The starting design was a nanobody (VHH) with this sequence: QLQLVESGGGLVQAGGSLRLSCTASGFTYAAGWFRQGPGKEREFVASISSSGDYTNYADSVKGRFTISRDNAKNTLYLQMNSLKSEDTAVYYCAAARYRFSFGSSSEGFYAYWGKGTRVTVSS

It sat against a DUF2442 domain-containing protein from Rhodospirillales, possibly one domain of it: MDQPRVAAVEALSDTLSVAVTWIDGTREVVDLSEPIRRFTMLRPLADPTLFAQVKVVAWGWAIGWGDAEDPDIDYPADRLWQRAQDQRRAAA

The two are predicted to dock like this:
Amino acid sequence: MDQPRVAAVEALSDTLSVAVTWIDGTREVVDLSEPIRRFTMLRPLADPTLFAQVKVVAWGWAIGWGDAEDPDIDYPADRLWQRAQDQRRAAA
Amino acid sequence: QLQLVESGGGLVQAGGSLRLSCTASGFTYAAGWFRQGPGKEREFVASISSSGDYTNYADSVKGRFTISRDNAKNTLYLQMNSLKSEDTAVYYCAAARYRFSFGSSSEGFYAYWGKGTRVTVSS
């Protein structure tokens, strides 16, 4: 039960995934393709050009796409972290 | 400048119910409820997306509390049922910095905070 924070993020647009470095230094890839298909709010991210704009926002409490100071879409760090845990469990 | 005002707190017996409200001008962002019990750090209770379609709850309140919103009235709600003494706390309304979001369980995600409303659950 941490309060996950993102230190760095990089787009892997070919797979609609992000390479996340957490504030504790650990790094992992999180696949966002399923939430992008599932949630109306995220569907514009299926465009790889927009997806590539991912950056750390809110001092690491989220990642965001679009303008750095007022991103159009964000994804909270805790939700991103939960998806990463679910991916690990599914891969086991 | 978003100003959040909570209301609906009070004294209630264990097993009872309360409904908290939070109002503001332009309250269309993702939002949440947090609480701080006596001698404890402030903790997450519930969050709701800007659209109202996606919610999340702390395990301790799942099944008992319901977060909702009415964007036409700029109002956020927390329906609290089956209240327990450990639910005694000051409850805070919080709103996100960004227009489109799922909401978060992390305090640092939220830019705007109300002053809180006190809930006391007696045995």
């Amino acid at each position: 039960m941490d309060q996950p924070r993102v230190a760095a993020v990089e787009a892997l647009s070919d797979t609609l995934s992000v390479a996340v470095t957490w504030i504790d230094g650990t790094r992992e890839v999180v696949d966002l393709s399923e939430p992008i298909r599932r949630f109306t709010m995220l569907r514009p991210l299926a465009d790889p050009t927009l997806f590539a704009q991912v950056k750390v926002v809110a001092w690491g409490w989220a990642i965001g796409w679009g303008d750095a100071e007022d991103p159009d879409i964000d994804y909270p760090a805790d939700r991103l972290w939960q998806r990463a845990q679910d991916q690990r469990r599914a891969a086991a | 400048q978003l100003q959040l005002v909570e209301s609906g707190g009070g004294l209630v017996q264990a097993g009872g119910s309360l409904r908290l409200s939070c109002t503001a001008s332009g309250f269309t962002y993702a939002a949440g409820w947090f609480r701080q019990g006596p001698g404890k750090e402030r903790e997450f209770v519930a969050s709701i997306s800007s659209s109202g379609d996606y919610t999340n709850y702390a395990d301790s309140v799942k099944g008992r509390f319901t977060i909702s919103r009415d964007n036409a009235k700029n109002t956020l709600y927390l329906q609290m049922n089956s209240l327990k003494s450990e639910d005694t706390a000051v409850y805070y309304c919080a709103a996100a910095r960004y227009r489109f979001s799922f909401g978060s369980s992390s305090e640092g995600f939220y830019a705007y905070w109300g002053k809180g409303t006190r809930v006391t659950v007696s045995s």

Numbering runs sequentially along each chain and follows no antibody scheme. All structures and effects on binding came from computational prediction, and none was measured.

The binder's third hypervariable loop made most of the contacts. Its Tyr98 lay against target Val57, Ala58, Pro71 and Asp74, and its Arg99 formed a salt bridge with target Asp70. Binder Phe100 and Ser101 hydrogen-bonded to target Asp74, and binder Ser104 and Ser105 to target Asp78. Between these pairs, Phe102 nestled among target Phe39, Met41, Leu42, Tyr75, Pro76 and Arg79. Binder Ser106 and Phe109 met target Trp61, while outside the loop binder Tyr54 touched target Phe39 and Met41.

## Candidate 1: N56E+Y98F

Summary for N56E+Y98F: a predicted improvement. Binder Phe98 kept the tyrosine's packing but, lacking the hydroxyl, lost the hydrogen bond to the backbone of target Ala58. Binder Asn56 had no stable partner, and Glu56 put a negative charge near target Asp78. These contacts did not explain the gain, and neither mutation was tested alone. This candidate became the parent sequence, the basis for further mutations.

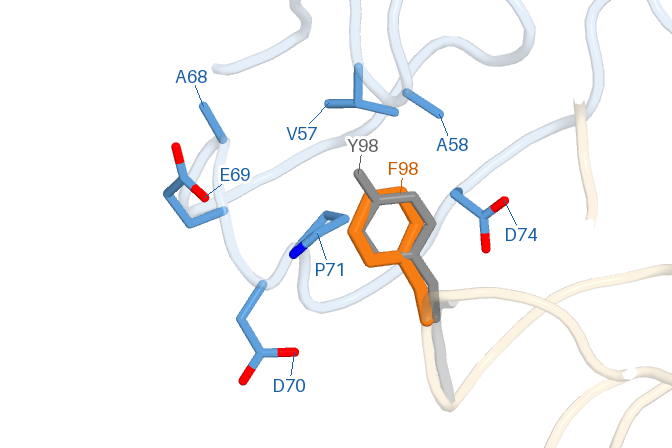
Y98F near target Val57, Ala58, Pro71 and Asp74, with the old side chain gray, the new one orange and target residues blue. Here and below, any dashes link polar atoms that lie close in one sampled model; the discussion ignores those that don't recur across predictions.

## Candidate 2: S104R+S105N

Applied to the parent sequence, S104R+S105N strongly disfavored predicted binding. Both binder serines had hydrogen-bonded to target Asp78, and without them the binder could not be placed reliably. Small hydroxyl side chains suit a carboxylate at close range, and the larger replacements may not have fitted. The pair was dropped.

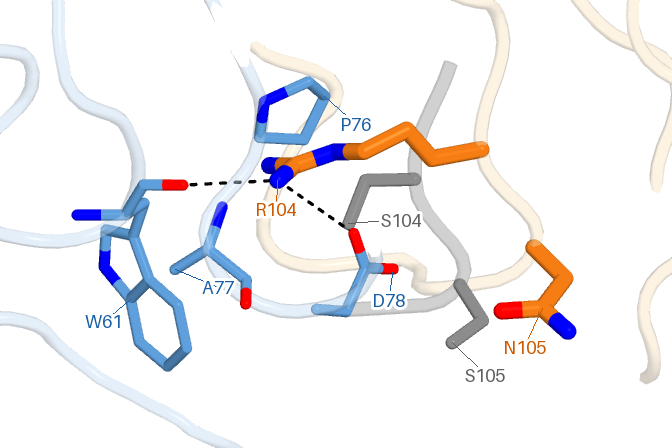
S104R+S105N beside target Trp61, Pro76 and Asp78.

## Candidate 3: F102D+G108M

The binder with F102D+G108M was a far weaker predicted hit than the parent sequence and was discarded. No dependable pose emerged. Binder Phe102 had covered the largely nonpolar patch around target Leu42 and Tyr75, where burying a carboxylate would probably be costly. Methionine also added bulk where binder Gly108 had grazed target Trp61, so the cause was ambiguous.

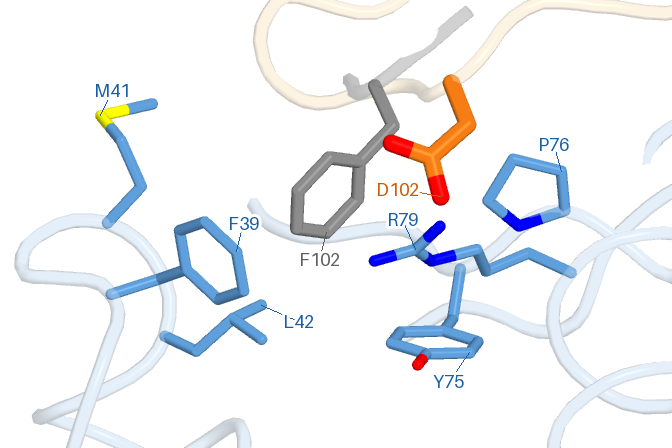
F102D among target Phe39, Met41, Leu42, Tyr75, Pro76 and Arg79.

## Candidate 4: S104A

Summary for S104A: a predicted setback. Binder Ala104 still rested on target Pro76 but could not hydrogen-bond to target Asp78. The missing hydroxyl was the likely cost, which a new bond from the backbone of binder Gly103 to target Arg79 apparently did not repay. The parent sequence stood.

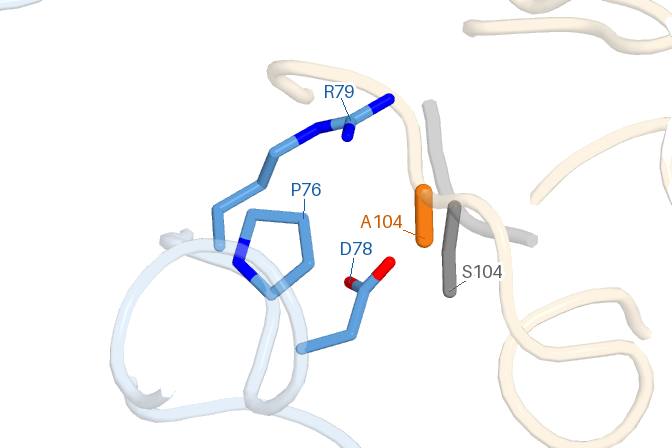
S104A near target Pro76, Asp78 and Arg79.

## Candidate 5: F102W+G108M

Introduced into the parent sequence, F102W+G108M was computed to disfavor binding heavily and was rejected. The complex was too uncertain for its contacts to be read. Tryptophan preserved aromatic character but may have been too large for the site between target Phe39 and Tyr75. Alternatively, binder Met108 may have crowded target Trp61.

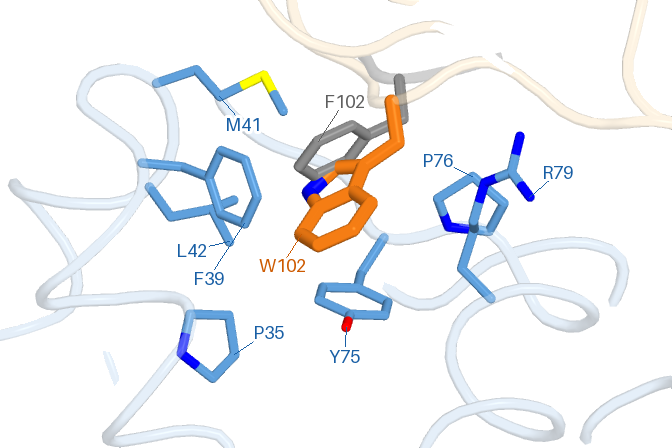
F102W with target Phe39, Met41, Leu42 and Tyr75.

## Candidate 6: F102V

The binder with F102V was a weaker predicted hit than the parent sequence. Valine still reached target Tyr75 and Pro76, but no longer Phe39, Met41, Leu42 or Arg79. This single mutation suggested that nonpolar character was insufficient, and that the side chain also had to span the patch. Binder Phe102 was retained.

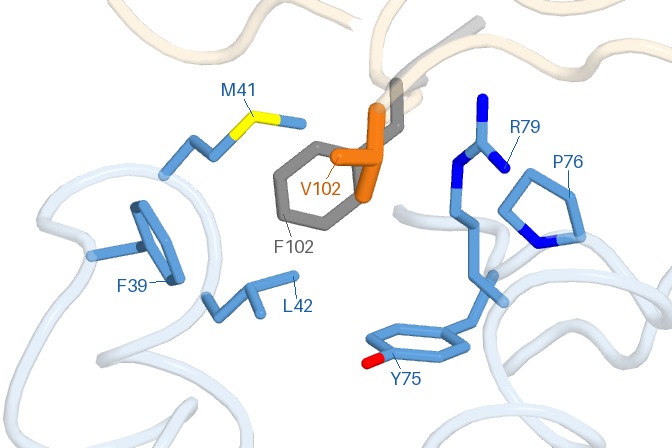
F102V amid target Phe39, Leu42, Tyr75 and Pro76.

## Candidate 7: F98L+F102H

Summary for F98L+F102H: a large predicted setback. Leucine removed the binder ring lying against target Val57 and Pro71, while histidine offered a smaller, more polar ring to the patch around target Leu42. Either could have weakened nonpolar packing, though there was no trustworthy pose to check. Neither was kept.

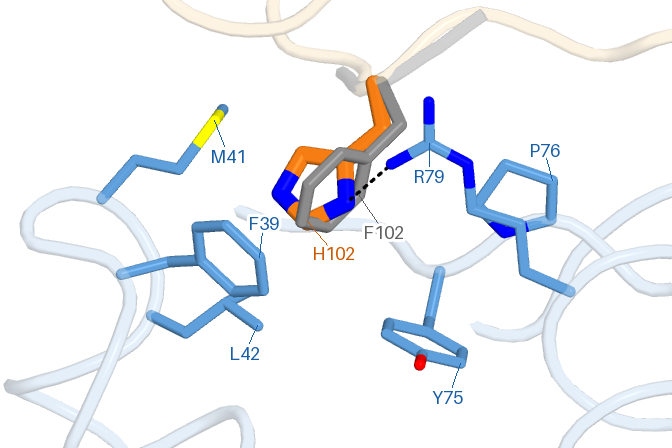
F102H near target Phe39, Met41, Leu42 and Tyr75.

## Candidate 8: F100K

Applied to the parent sequence, F100K was roughly neutral for predicted binding. Binder Lys100 kept the backbone hydrogen bond to target Asp74, touched target Met41 and Ile73, and added a backbone bond and a salt bridge to target Asp72. Elsewhere, contacts such as binder Tyr54 with target Phe39 disappeared. Those losses, or the cost of stripping water from charged groups, may have cancelled the gains. The mutation was not adopted.

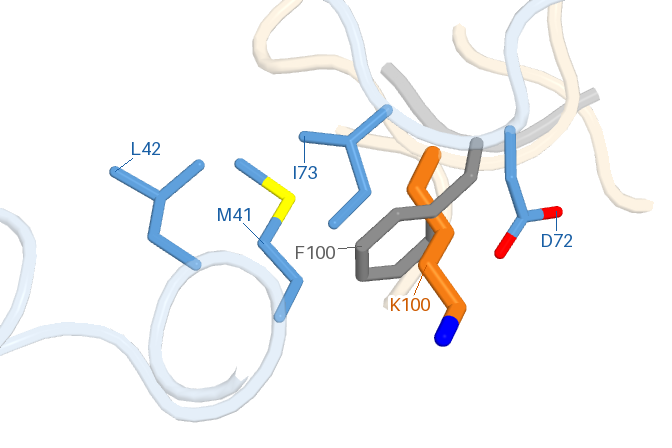
F100K beside target Met41, Leu42, Asp72 and Ile73.

## Candidate 9: F100Y+G108E

The binder with F100Y+G108E was modelled as a much weaker hit and was set aside. Binder Tyr100 gained packing with target Met41 and a backbone bond to target Asp72. Binder Glu108 leaned on target Trp61, while binder Phe109 lost its contact with that ring. Disrupted aromatic packing was a plausible cause, although the mutations were not separated.

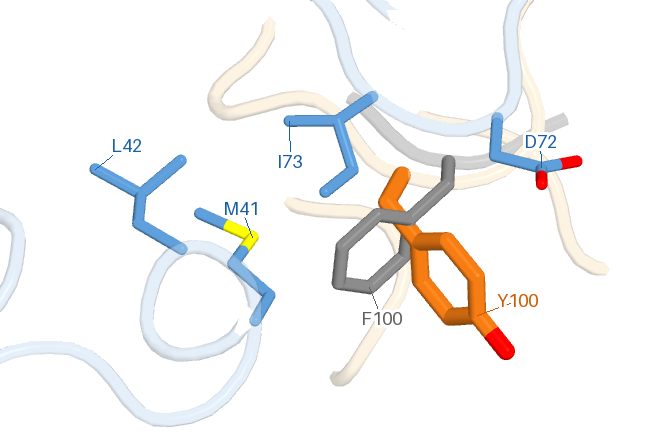
F100Y with target Met41, Leu42, Asp72 and Ile73.

## Candidate 10: S104A+S105Y

Summary for S104A+S105Y: a computed improvement. Both serine side-chain bonds to target Asp78 were lost, but binder Tyr105 kept the backbone bond and laid its ring against target Asp78 and Gln82. Binder Ser106 now bonded to that aspartate through both backbone and side chain. Since S104A alone had hurt the same parent, the gain pointed to S105Y, probably through added packing and the rearranged hydrogen bonds. Both mutations entered the parent sequence.

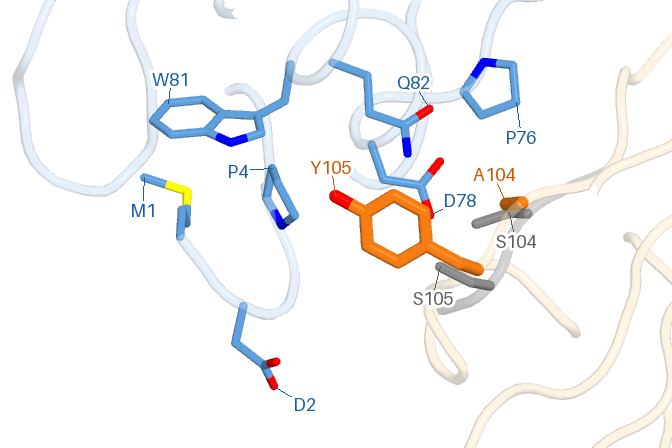
S104A+S105Y near target Pro4, Pro76, Asp78, Trp81 and Gln82.

## Candidate 11: Y54W+A104R

In the new parent sequence, Y54W+A104R sharply disfavored predicted binding and was dropped. Binder Tyr54 had touched target Phe39 and hydrogen-bonded to target Arg79, and binder Ala104 had sat on target Pro76. As with the earlier arginine at 104, the pose became uncertain. That hinted at limited room there, although Trp54 could also have contributed.

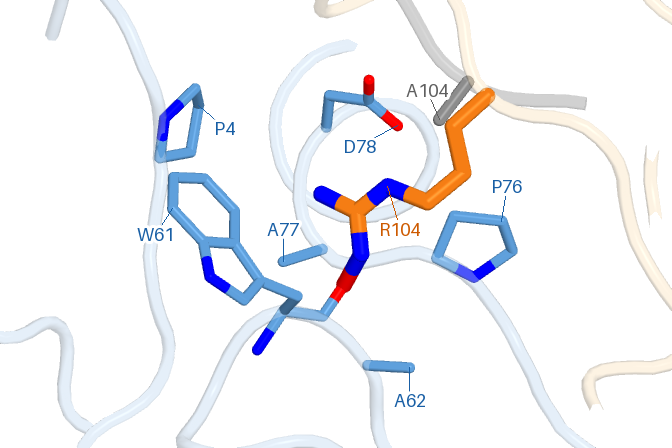
A104R among target Trp61, Ala62, Pro76 and Asp78.

## Candidate 12: F100S+F102Y

The binder with F100S+F102Y was a weaker predicted hit than the parent sequence, which stayed unchanged. Binder position 100 only brushed the target before and after. Binder Tyr102 held on to target Leu42, Tyr75, Pro76 and Arg79 but lost Phe39 and Met41. Its hydroxyl may have suited that nonpolar surface poorly, though a cost from Ser100 could not be excluded.

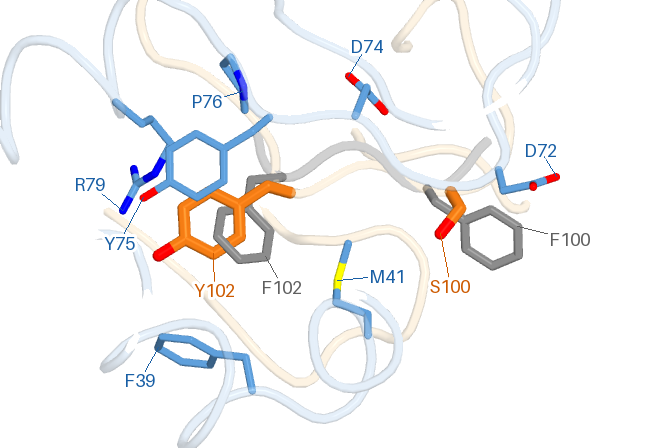
F100S+F102Y with target Phe39, Met41, Asp72, Asp74 and Tyr75.

## Candidate 13: S106N+G108W

Summary for S106N+G108W: a major predicted setback. Binder Asn106 kept the backbone bond to target Asp78 but lost the side-chain bond. Binder Gly108 had by now formed a backbone hydrogen bond to target Trp61, which tryptophan exchanged for packing against target Ala58, Trp59 and Trp61. Binder Ser101 also lost its bond to target Asp74. The added bulk seemingly could not replace these polar contacts, and the pair was rejected.

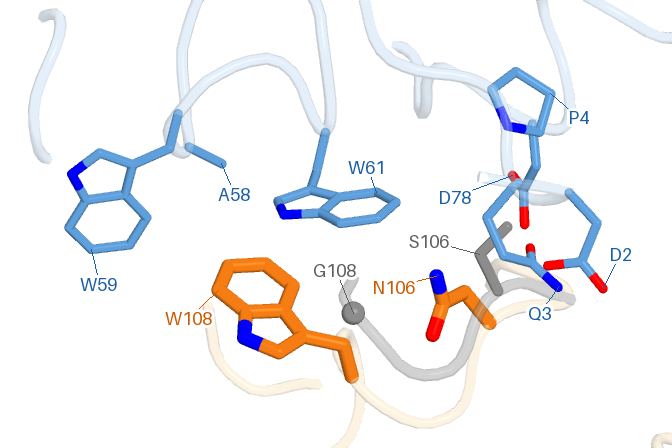
S106N+G108W near target Gln3, Trp59, Trp61 and Asp78.

## Candidate 14: S47Y+G108Y

Applied to the parent sequence, S47Y+G108Y greatly disfavored modelled binding and was not kept. Binder Tyr47 packed against and hydrogen-bonded to target Arg79, which serine had scarcely reached. Binder Tyr108 contacted target Gln3 and Trp61 but lacked glycine's backbone bond. Binder Ser106 lost those same partners, and binder Tyr105 left target Gln82, suggesting that the loop had been displaced.

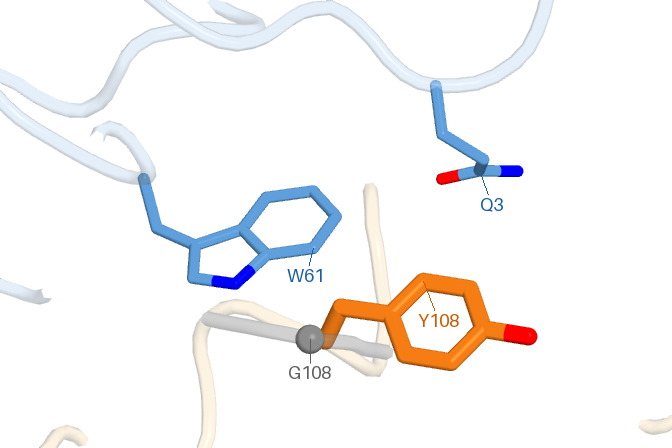
G108Y beside target Gln3 and Trp61.

## Candidate 15: F102D+F109Y

The binder with F102D+F109Y was a far weaker computed hit and was discarded. Binder Asp102 formed salt bridges with target Arg79 and Arg83 and a hydrogen bond to target Tyr75, but gave up target Met41, Leu42 and Pro76. Binder Tyr109 added a bond to the backbone of target Asp78, while binder Ser101 and Gly108 lost hydrogen bonds. The new polar contacts probably could not make up for the lost nonpolar burial, though neither mutation was isolated.

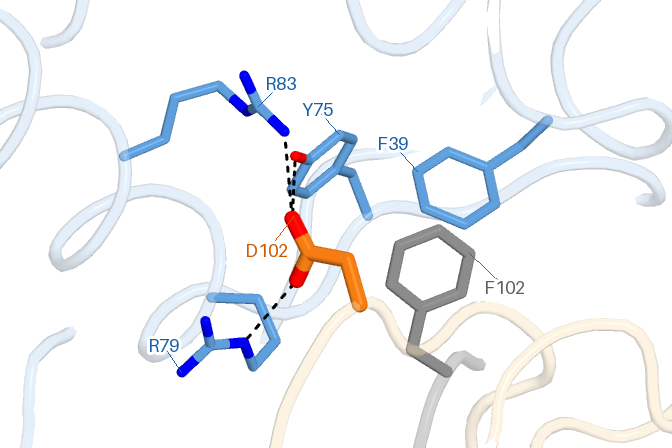
F102D near target Phe39, Tyr75, Arg79 and Arg83, with the old binder laid onto the new pose.

## Candidate 16: F100N

Summary for F100N: a predicted improvement. In this parent, binder Phe100 had only skimmed the target. Asn100 hydrogen-bonded to the backbone of target Asp72 and restored the backbone pairing with target Asp74. Lysine had also bonded to these residues in an earlier parent without benefit, so the advantage may have lain in a short, uncharged amide fitting the strand edge. F100N joined the parent sequence.

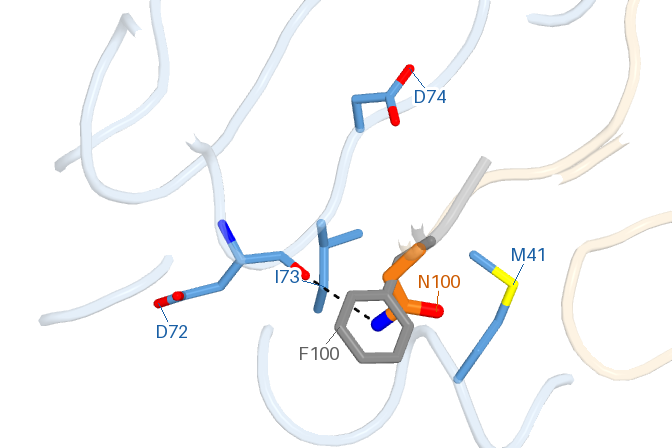
F100N with target Met41, Asp72, Ile73 and Asp74.

## Candidate 17: F98Y+Y105S

Applied to the parent sequence, F98Y+Y105S strongly disfavored predicted binding and was rejected. Binder Tyr98 did not recover its original bond to target Ala58. Binder Ser105 regained a side-chain bond to target Asp78 but lost the ring's packing against target Pro4, Asp78 and Gln82, and binder Ser106 stopped bonding to that aspartate. This fitted the idea that Tyr105 helped position its neighbor, although both reversions may have mattered.

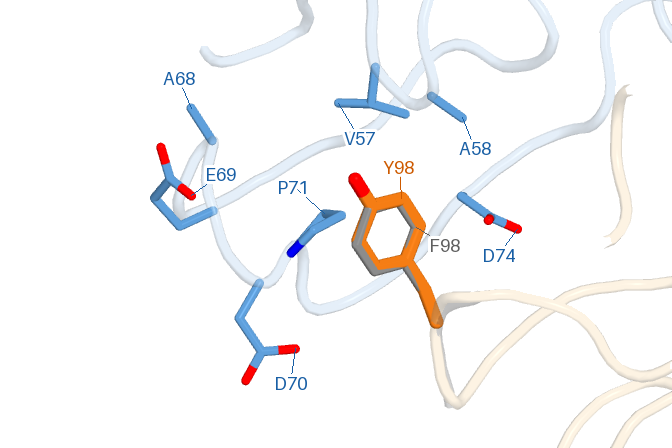
F98Y near target Val57, Ala58, Asp70, Pro71 and Asp74.

## The final design

Candidate 16 was the best overall, carrying N56E+Y98F+F100N+S104A+S105Y. It was predicted to bind far better than the starting design, with a confidently modelled interface.

Its sequence was: QLQLVESGGGLVQAGGSLRLSCTASGFTYAAGWFRQGPGKEREFVASISSSGDYTEYADSVKGRFTISRDNAKNTLYLQMNSLKSEDTAVYYCAAARFRNSFGAYSEGFYAYWGKGTRVTVSS

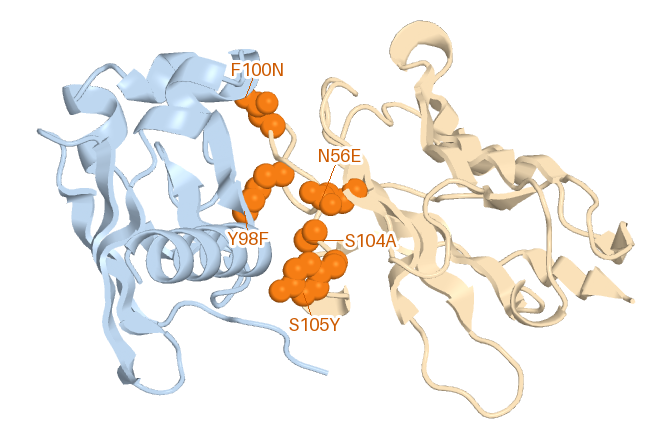
The whole final complex, with the target pale blue, the binder pale orange and side chains that differ from the start as orange spheres.

## What this target wanted

The predictions favored phenylalanine at binder position 102, spanning target Phe39, Met41, Leu42, Tyr75 and Pro76. Every candidate with a smaller, larger or more polar residue there fared worse, though only valine was tested alone. Further binder rings flanked it: Tyr105 against target Pro4, Asp78 and Gln82, Phe98 against target Val57 and Pro71, and Phe109 against target Trp61. Of these, Tyr105 had the clearest support.

The favored polar contacts came from short, neutral binder residues, with Asn100 and Ser101 along the target strand from Asp72 to Asp74, and Ser106 at target Asp78. The predictions also leaned toward a small residue at binder position 104 and glycine at 108, although arginine at the former and all replacements at the latter came with other mutations. They argued against adding bulk beside target Trp61, giving up hydrogen bonds to target Asp78 without replacement, and trading nonpolar packing for salt bridges.